# Designing a minibinder for an RNase H domain

The target was an RNase H type-1 domain-containing protein from Omphalotaceae.

Target sequence: MGFWVCRGGKMLGYQCVVPGDATEPIFYFEALTVVSAILYAIEIPSVHRVFVFTDNTNTVDMFHSLKAKQLYNPLLLTVVDHAIRSSVQFRVGHIPGEENGIADALSRFDYVRILQLAPSIEIYNFTPPQLVLGAEKL

Starting binder sequence: MAVGIFVELYEDGELDPAPFENRDPERARRRAERYAREFFGDDIEVVPASLPGFPYPAFVVRKR

Computed backbone of the complex, before any changes:
Amino acid sequence: MGFWVCRGGKMLGYQCVVPGDATEPIFYFEALTVVSAILYAIEIPSVHRVFVFTDNTNTVDMFHSLKAKQLYNPLLLTVVDHAIRSSVQFRVGHIPGEENGIADALSRFDYVRILQLAPSIEIYNFTPPQLVLGAEKL
Amino acid sequence: MAVGIFVELYEDGELDPAPFENRDPERARRRAERYAREFFGDDIEVVPASLPGFPYPAFVVRKR
């Protein structure tokens, strides 16, 4: 999983490993990356509006409609709850995969490609949020 | 595997630079403009910007 942001004239990249024993579909981790990026942005002082761009149209559609299968509902509820509490609006938009190279390279831990695309990027790890409505938290 | 994501942040009255990975300056400008209008409406200004270490056209969008 990987995302990046332009902030204060800098490029900041964030990455997290998908566990090798994960049972969730690839789409779950794409949605989890969107949630992680929005929650990161909510913690920034003075941020009121967040755009998240992805090359997956199904991800865009899910965060636009706020409707999903049961597996994905905890992700949607978590991000909406935090956005409401923080008075932050968010949008998820589509970009072509050819325009999402930096984030794709971050998600693959491909440091050669990351530095080719964004020579001055600062790279950090992130931890996905704990979901409030997860099954183990009944 | 997991797909990467680009995030753009809005602080009051101004975007941070919108550095889409697109070598066509006009196409990049139109994309920045389109998304900024969703928050600010039609009374916006799009200005070329420099983002160090980013080889593509970048733009700042601000409310007039």
């Amino acid at each position: 999983m990987g995302f990046w942001v332009c902030r204060g004239g800098k490029m900041l990249g964030y990455q997290c490993v998908v566990p090798g024993d994960a049972t969730e579909p690839i789409f779950y981790f794409e949605a989890l990356t969107v949630v992680s990026a929005i929650l990161y942005a909510i913690e920034i002082p003075s941020v009121h509006r967040v755009f998240v761009f992805t090359d997956n149209t199904n991800t865009v559609d899910m965060f636009h409609s706020l409707k999903a299968k049961q597996l994905y509902n905890p992700l949607l509820l978590t991000v909406v709850d935090h956005a409401i509490r923080s008075s932050v609006q968010f949008r998820v938009g589509h970009i072509p995969g050819e325009e999402n190279g930096i984030a794709d390279a971050l998600s693959r831990f491909d440091y050669v490609r990351i530095l080719q695309l964004a020579p001055s990027i600062e790279i950090y790890n992130f931890t996905p949020p704990q979901l409030v409505l997860g099954a183990e938290k009944l | 595997m997991a797909v990467g994501i680009f995030v753009e942040l809005y602080e009051d009255g101004e975007l941070d630079p919108a550095p889409f990975e697109n070598r066509d300056p006009e196409r990049a400008r139109r994309r920045a403009e389109r998304y900024a209008r969703e928050f600010f409406g039609d009374d916006i200004e799009v200005v070329p910007a420099s983002l160090p270490g980013f080889p593509y056209p970048a733009f700042v969008v601000r409310k007039r």

All structures and binding outcomes described here came from computational prediction, and none was measured.

## The binder's helix and N-terminal strand

Step 1 made the replacements F20M, Y35F and E38A, which together were predicted to be neutral, so the starting design remained the parent. In a binder loop, M20 gave up the phenylalanine's contacts with target F53 and I95. On the helix, F35 stayed against target F51 and F53 but, lacking a hydroxyl, lost the hydrogen bond to the target H94 backbone. A38 still touched target F51 and added a backbone hydrogen bond to target R91. Gains and losses may have cancelled.

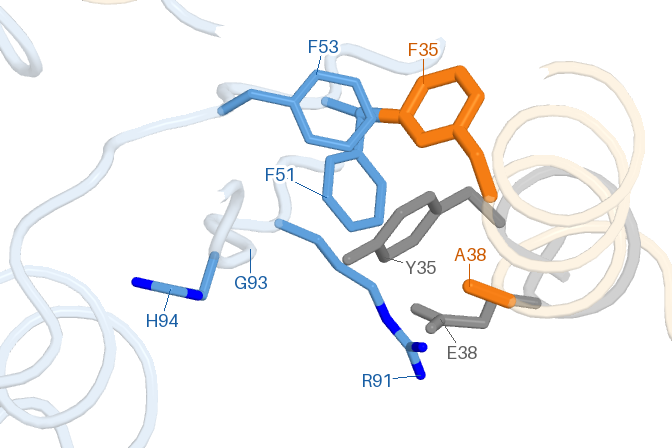
Y35F and E38A near target F51, F53, R91 and H94, with old side chains in gray, new ones in orange and target residues in blue. Only one of the repeated predictions is pictured each time, with dashes for its possible hydrogen bonds; a bond that most other predictions lack is treated as absent in the text.

Step 2, A2S and V7I, was computed to be favorable and gave the new parent. Both positions had made only marginal contact before. Near the N-terminus, S2 now hydrogen-bonded to target D104 and, through backbone, to D55. On the strand, I7 paired its backbone with target W4 and settled among V5, A37, Y40 and V52. Binder L9 and E11 also gained contacts, suggesting that the strand as a whole had seated better.

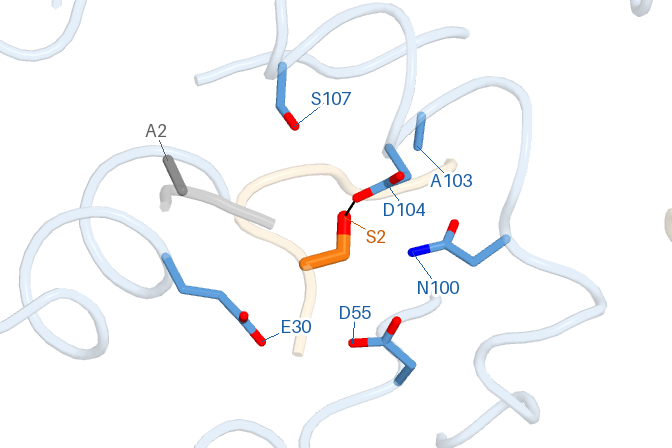
A2S near target D55, D104 and S107, with the old binder laid onto the new pose.

Step 3, G4F and E11Q on the strand, was predicted to destabilize the complex and was dropped. F4 reached target W4 and F53 but lost the glycine's backbone hydrogen bond to target N100. Q11 no longer held target S46 or V47, and binder S2 let go of target D104. The new aromatic contacts apparently did not make up for loosening both ends of the strand.

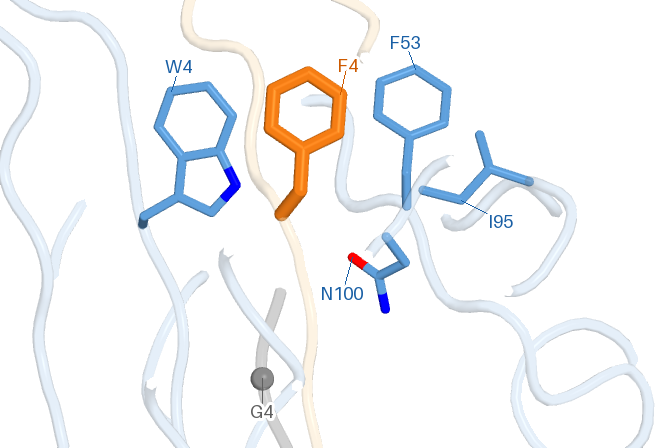
G4F near target W4, F53 and N100, with the old binder laid onto the new pose.

Step 4, F6L and F20L, was expected to give a weaker binder and was not kept. Both leucines still met target F53, but L6 lost target W4 and its backbone pairing with F53, while L20 lost target I95. Binder E8 also came unpaired from target F51. Shrinking two neighboring rings at once may have left this hydrophobic surface underfilled.

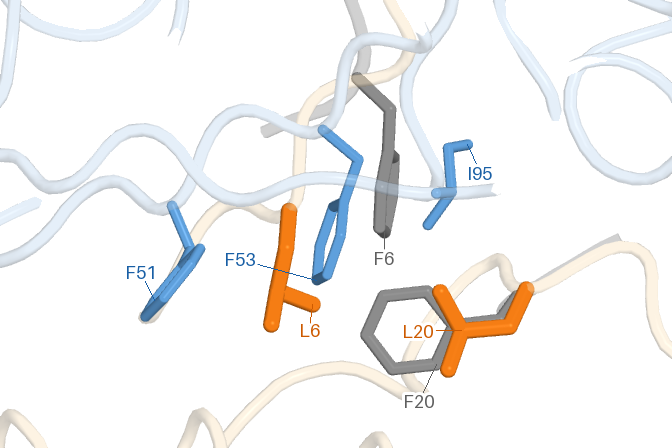
F6L and F20L near target F51, F53 and I95, with the old binder laid onto the new pose.

Step 5, G4I and E21R, was computed to be strongly unfavorable and was discarded. The complex could not be modelled reliably, so only the parent offered clues. There, G4 hydrogen-bonded to target N100, and the loop residue E21 to the backbone of target G101 and I102. A carboxylate accepts hydrogen bonds from backbone amides, which arginine's side chain cannot do, though either replacement could have been responsible.

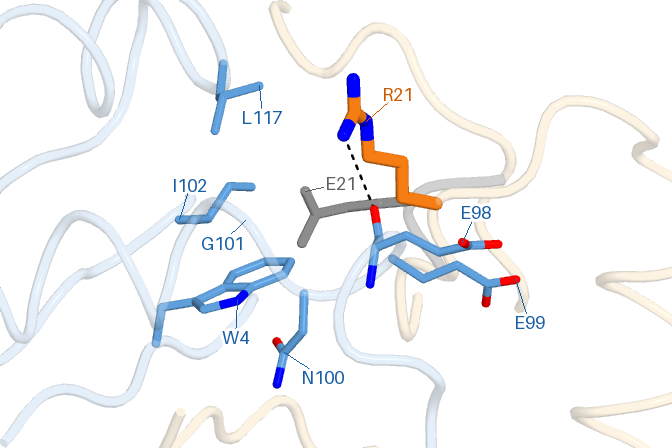
E21R beside target E99, N100, G101 and I102.

Step 6 combined I5V, F6L and N22I, was predicted to stabilize the complex, and became the parent. V5 kept its backbone pairing with target G2 and W4 and its contacts with F3, T33 and V52, losing only V34. This time L6 preserved the phenylalanine's contacts, so leucine was acceptable here, at least with binder F20 intact. In the loop, I22 rested against target E99 without the asparagine's hydrogen bond. No new contact accounted for the gain.

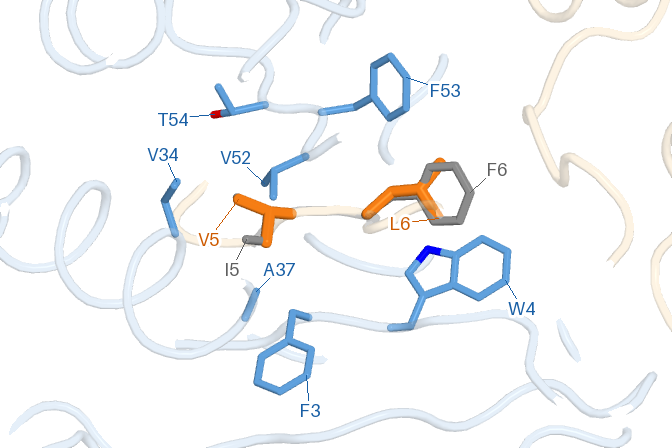
I5V and F6L among target F3, W4, V34, V52 and F53.

## The target's aromatic patch and the surrounding loops

Step 7, Y35L on the helix, was predicted to be deleterious, and the parent stood. Leucine still touched target F51 and F53 but lost the hydrogen bond to the target H94 backbone, and binder I7 slipped away from target Y40 and V52. Phenylalanine had lost the same bond in step 1 with no net cost, albeit alongside other replacements, so the aromatic ring probably mattered more than the hydroxyl.

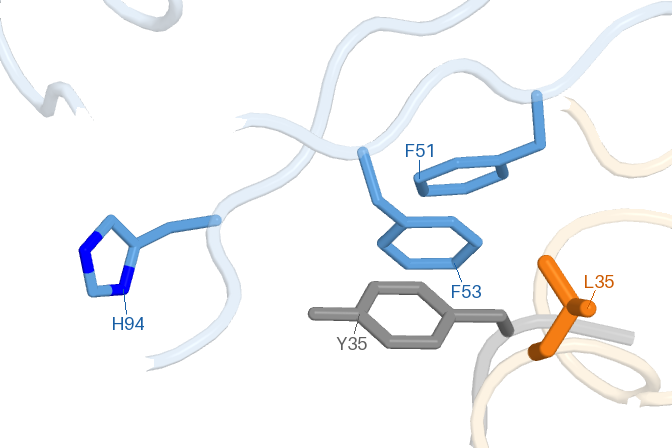
Y35L against target F51, F53 and H94.

Step 8 made the loop replacements S2R, E21I and G53V, was expected to give a much weaker binder, and was set aside. R2 only grazed target D104, where serine had made a hydrogen bond. I21 stayed near target E99, G101 and I102 but could not hydrogen-bond to their backbone. V53 gained contacts with target K10, M11 and S120, which seemingly fell well short of replacing those polar anchors.

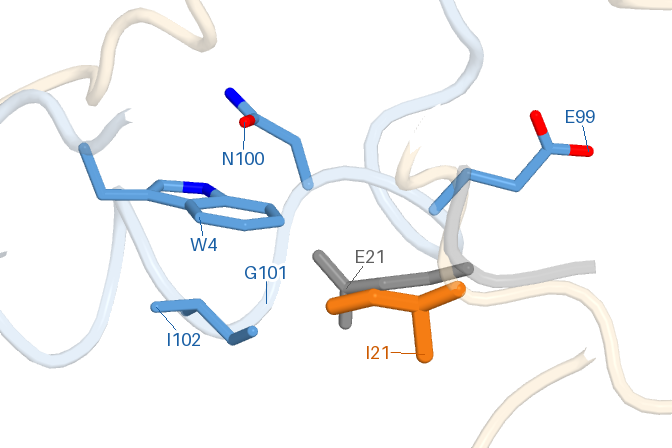
E21I beside target E99, N100, G101 and I102.

Step 9, P19A alone, was computed to be favorable and was carried forward. Alanine touched target W4 just as proline had, and binder D12 lost a hydrogen bond to target H48, so the contacts did not explain the result. Removing proline's backbone constraint may have let the loop carrying binder F20 and E21 sit more comfortably.

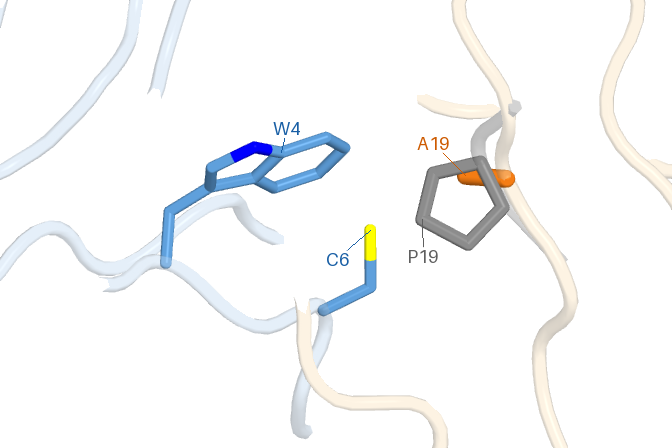
P19A next to target W4 and C6.

Step 10, G4I and E8N on the strand, was predicted to destabilize the complex and was not retained. I4 lost the hydrogen bond to target N100 and made only glancing contacts, while N8 kept its backbone pairing with target F51 but no longer reached F53. Binder V3 and V5 came unpaired from target G2, and binder S2 lost its hydrogen bond to target D104. As in step 3, a bulky side chain at position 4 seemed to pry up the N-terminus.

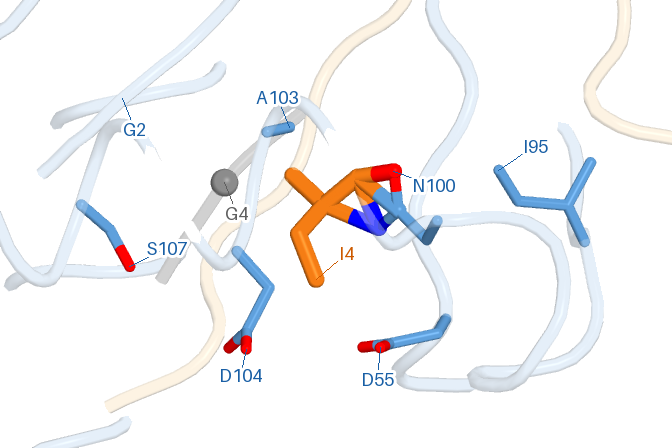
G4I near target G2, N100, A103 and D104.

Step 11, E21R and P52D in the binder's loops, was predicted to be highly deleterious and was dropped. No dependable binding arrangement emerged. P52 had scarcely met target G9 and S120, whereas E21 had been anchored to the target backbone. Suspicion therefore fell on the arginine, shared with step 5, although losing the proline could also have disturbed the binder's fold.

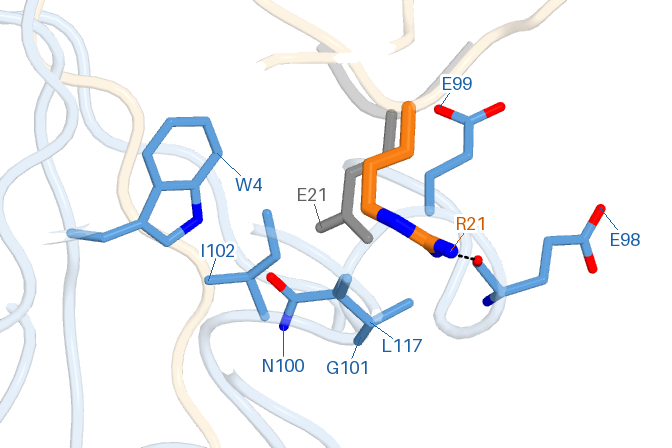
E21R alongside target residues E98 to I102.

Step 12, E38F and L51M, was computed to be unfavorable, leaving the parent unchanged. On the helix, F38 touched only target F51, as glutamate had, so the ring found no additional partner. In the loop, M51 kept target C6 and M11 but lost G9 and K10. Branched leucine may have fitted this patch better than the more flexible methionine.

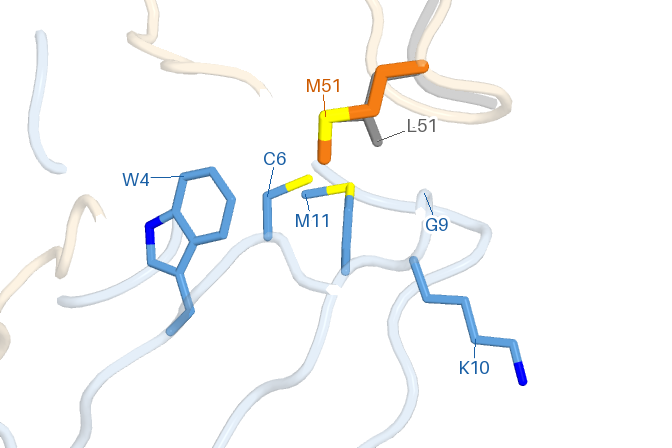
L51M near target C6, G9, K10 and M11.

Step 13, Y35R and F39L on the helix, was expected to give a far weaker binder and was not kept. R35 retained only target F53, losing F51 and H94. F39 had spread over target R49, V50, F51, Q89, F90 and R91, whereas L39 reached only F51. This broad face of the target's sheet appeared to suit flat rings, which can cover both phenylalanines and the long arginine side chains.

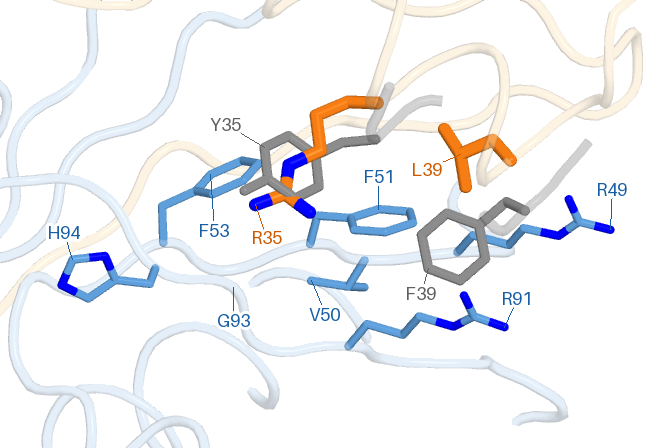
Y35R and F39L over target R49, F51, F53, R91 and H94.

## The paired strands and the target's E99 loop

Step 14, E8W and Y10F on the strand, was predicted to be highly beneficial and supplied the next parent. W8 kept the glutamate's backbone pairing with target F51 and its contact with F53. F10 stayed paired with target H48 and R49, though it no longer touched F51. Elsewhere, binder E11 gained a salt bridge to target R7, D12 regained target H48, and F20 met target I95. An indole plausibly suited the aromatic patch better than a carboxylate, but neither replacement was tested alone.

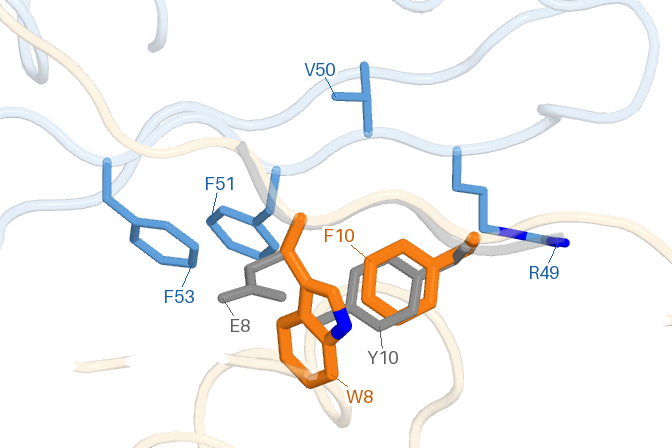
E8W and Y10F along target R49, V50, F51 and F53.

Step 15, I7V and W8E, was computed to be strongly unfavorable and was discarded. V7 kept target F3, V5 and the pairing with W4 but fell short of Y40 and V52. E8 had the same partners as tryptophan, with much less nonpolar surface to offer them. Both replacements undid parts of earlier gains, which supported large hydrophobic residues here without separating their contributions.

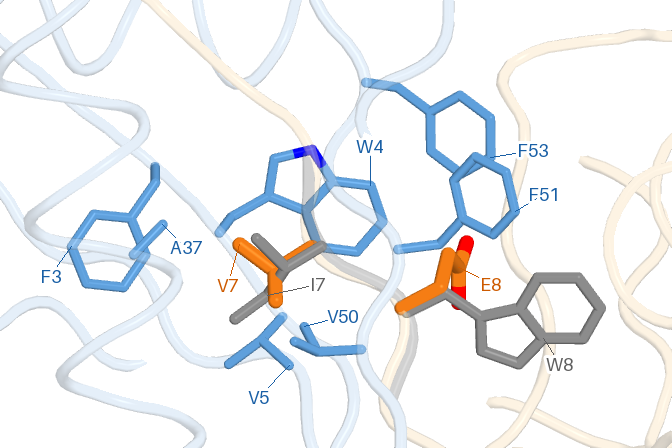
I7V and W8E near target F3, V5, F51 and F53.

Step 16, I22T and R27L, was predicted to destabilize the complex markedly, and the parent was retained. T22 added a hydrogen bond to target E99, but on the helix L27 lost the arginine's salt bridge to that residue and found no other partner. Binder F10 and D12 also lost their hydrogen bonds to target H48. The missing charge pair was a likely cause, though isoleucine may also have been preferable at 22.

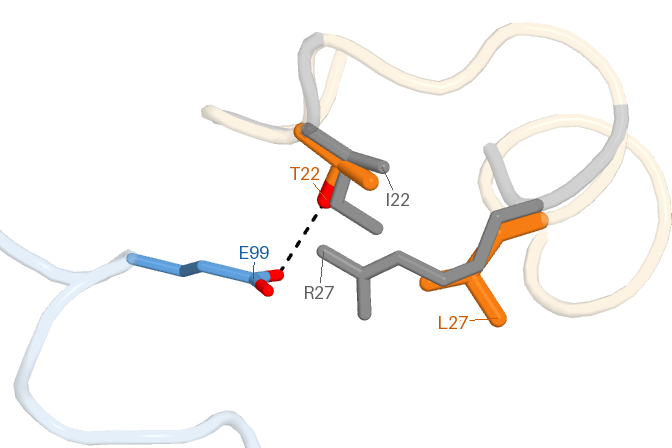
I22T and R27L around target E99.

Step 17, V5M, L6I and F54I, was expected to yield a much weaker binder and was dropped. M5 and I6 lost their backbone pairing with the target and barely brushed it, while in the loop I54 kept target M11 but lost W4 and I102. The strand seemed to have been displaced, perhaps because methionine was too long for the space valine had filled.

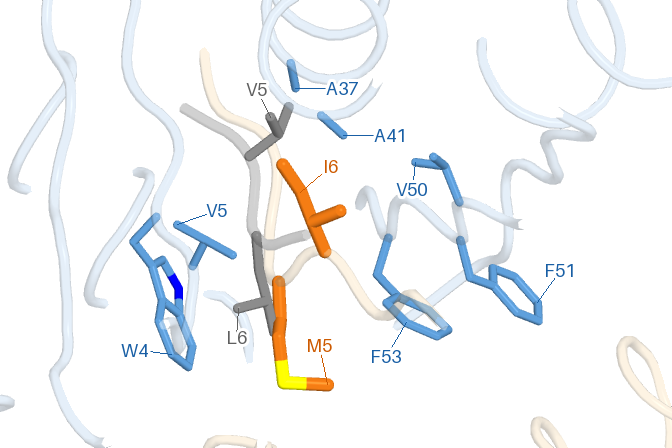
V5M and L6I near target W4, V5, F51 and F53, with the old binder laid onto the new pose.

Step 18, E21L alone, was predicted to be severely deleterious and was not carried forward. Leucine still lay against target E99, G101 and I102, but the hydrogen bonds to the G101 and I102 backbone disappeared, and binder F54 lost target W4. Those target residues sit near the start of a helix, where exposed amides welcome a negative charge. Loss of this capping interaction would also fit the results with arginine and isoleucine.

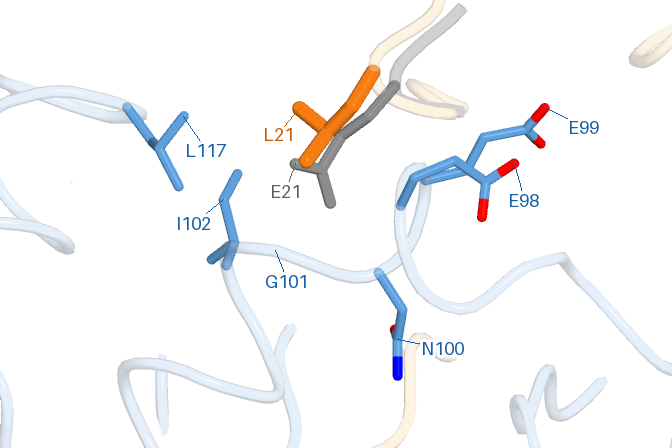
E21L beside target E99, N100, G101 and I102.

Step 19, F20Y, F39K and F54V, was computed to be very unfavorable and was not kept. The binder could not be placed with any certainty. In the parent, F20 had covered target F53 and I95, F39 the sheet around target R49 and R91, and F54 target W4, M11 and I102. Lysine between two arginines might have been repelled, but three hydrophobic anchors changed together.

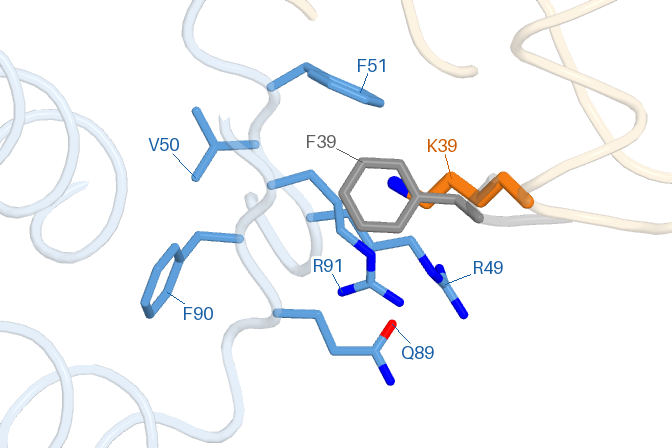
F39K near target R49, F51, Q89 and R91, with the variant laid onto the earlier design's pose.

## What this target wants

The best design came from step 14 and carried A2S, I5V, F6L, V7I, E8W, Y10F, P19A and N22I. Its interface was modelled with confidence, and it was expected to be a much stronger binder than the starting design.

Final binder sequence: MSVGVLIWLFEDGELDPAAFEIRDPERARRRAERYAREFFGDDIEVVPASLPGFPYPAFVVRKR

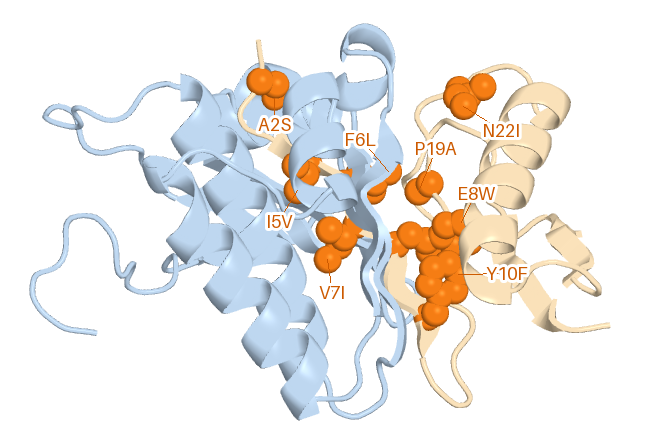
The final complex, with the target in pale blue, the binder in pale orange and side chains that differ from the start as orange spheres.

The predictions favored a binder strand paired with the target's backbone on both sides, along G2 and W4 and along H48 to F53. On that strand they favored glycine at 4, compact valine at 5, leucine at 6, isoleucine at 7 reaching target Y40 and V52, and tryptophan at 8 together with phenylalanine at 10. Binder S2 and E11 held its ends through target D104 and R7.

Around the strand, the models preferred aromatic rings at binder 35 and 39 over the target's F51 face, with F20, L51 and F54 covering neighboring hydrophobic patches and alanine in place of proline at 19. The clearest polar requirement was binder E21 at the backbone of target G101 and I102, with binder R27 and R31 pairing with target E99 nearby.

The predictions argued against hydrophobic or positive residues at binder 21 and against leucine at 35. Less directly, since these replacements came with others, they also disfavored bulk at 4, a long side chain at 5, and loss of the arginine at 27 or the ring at 39.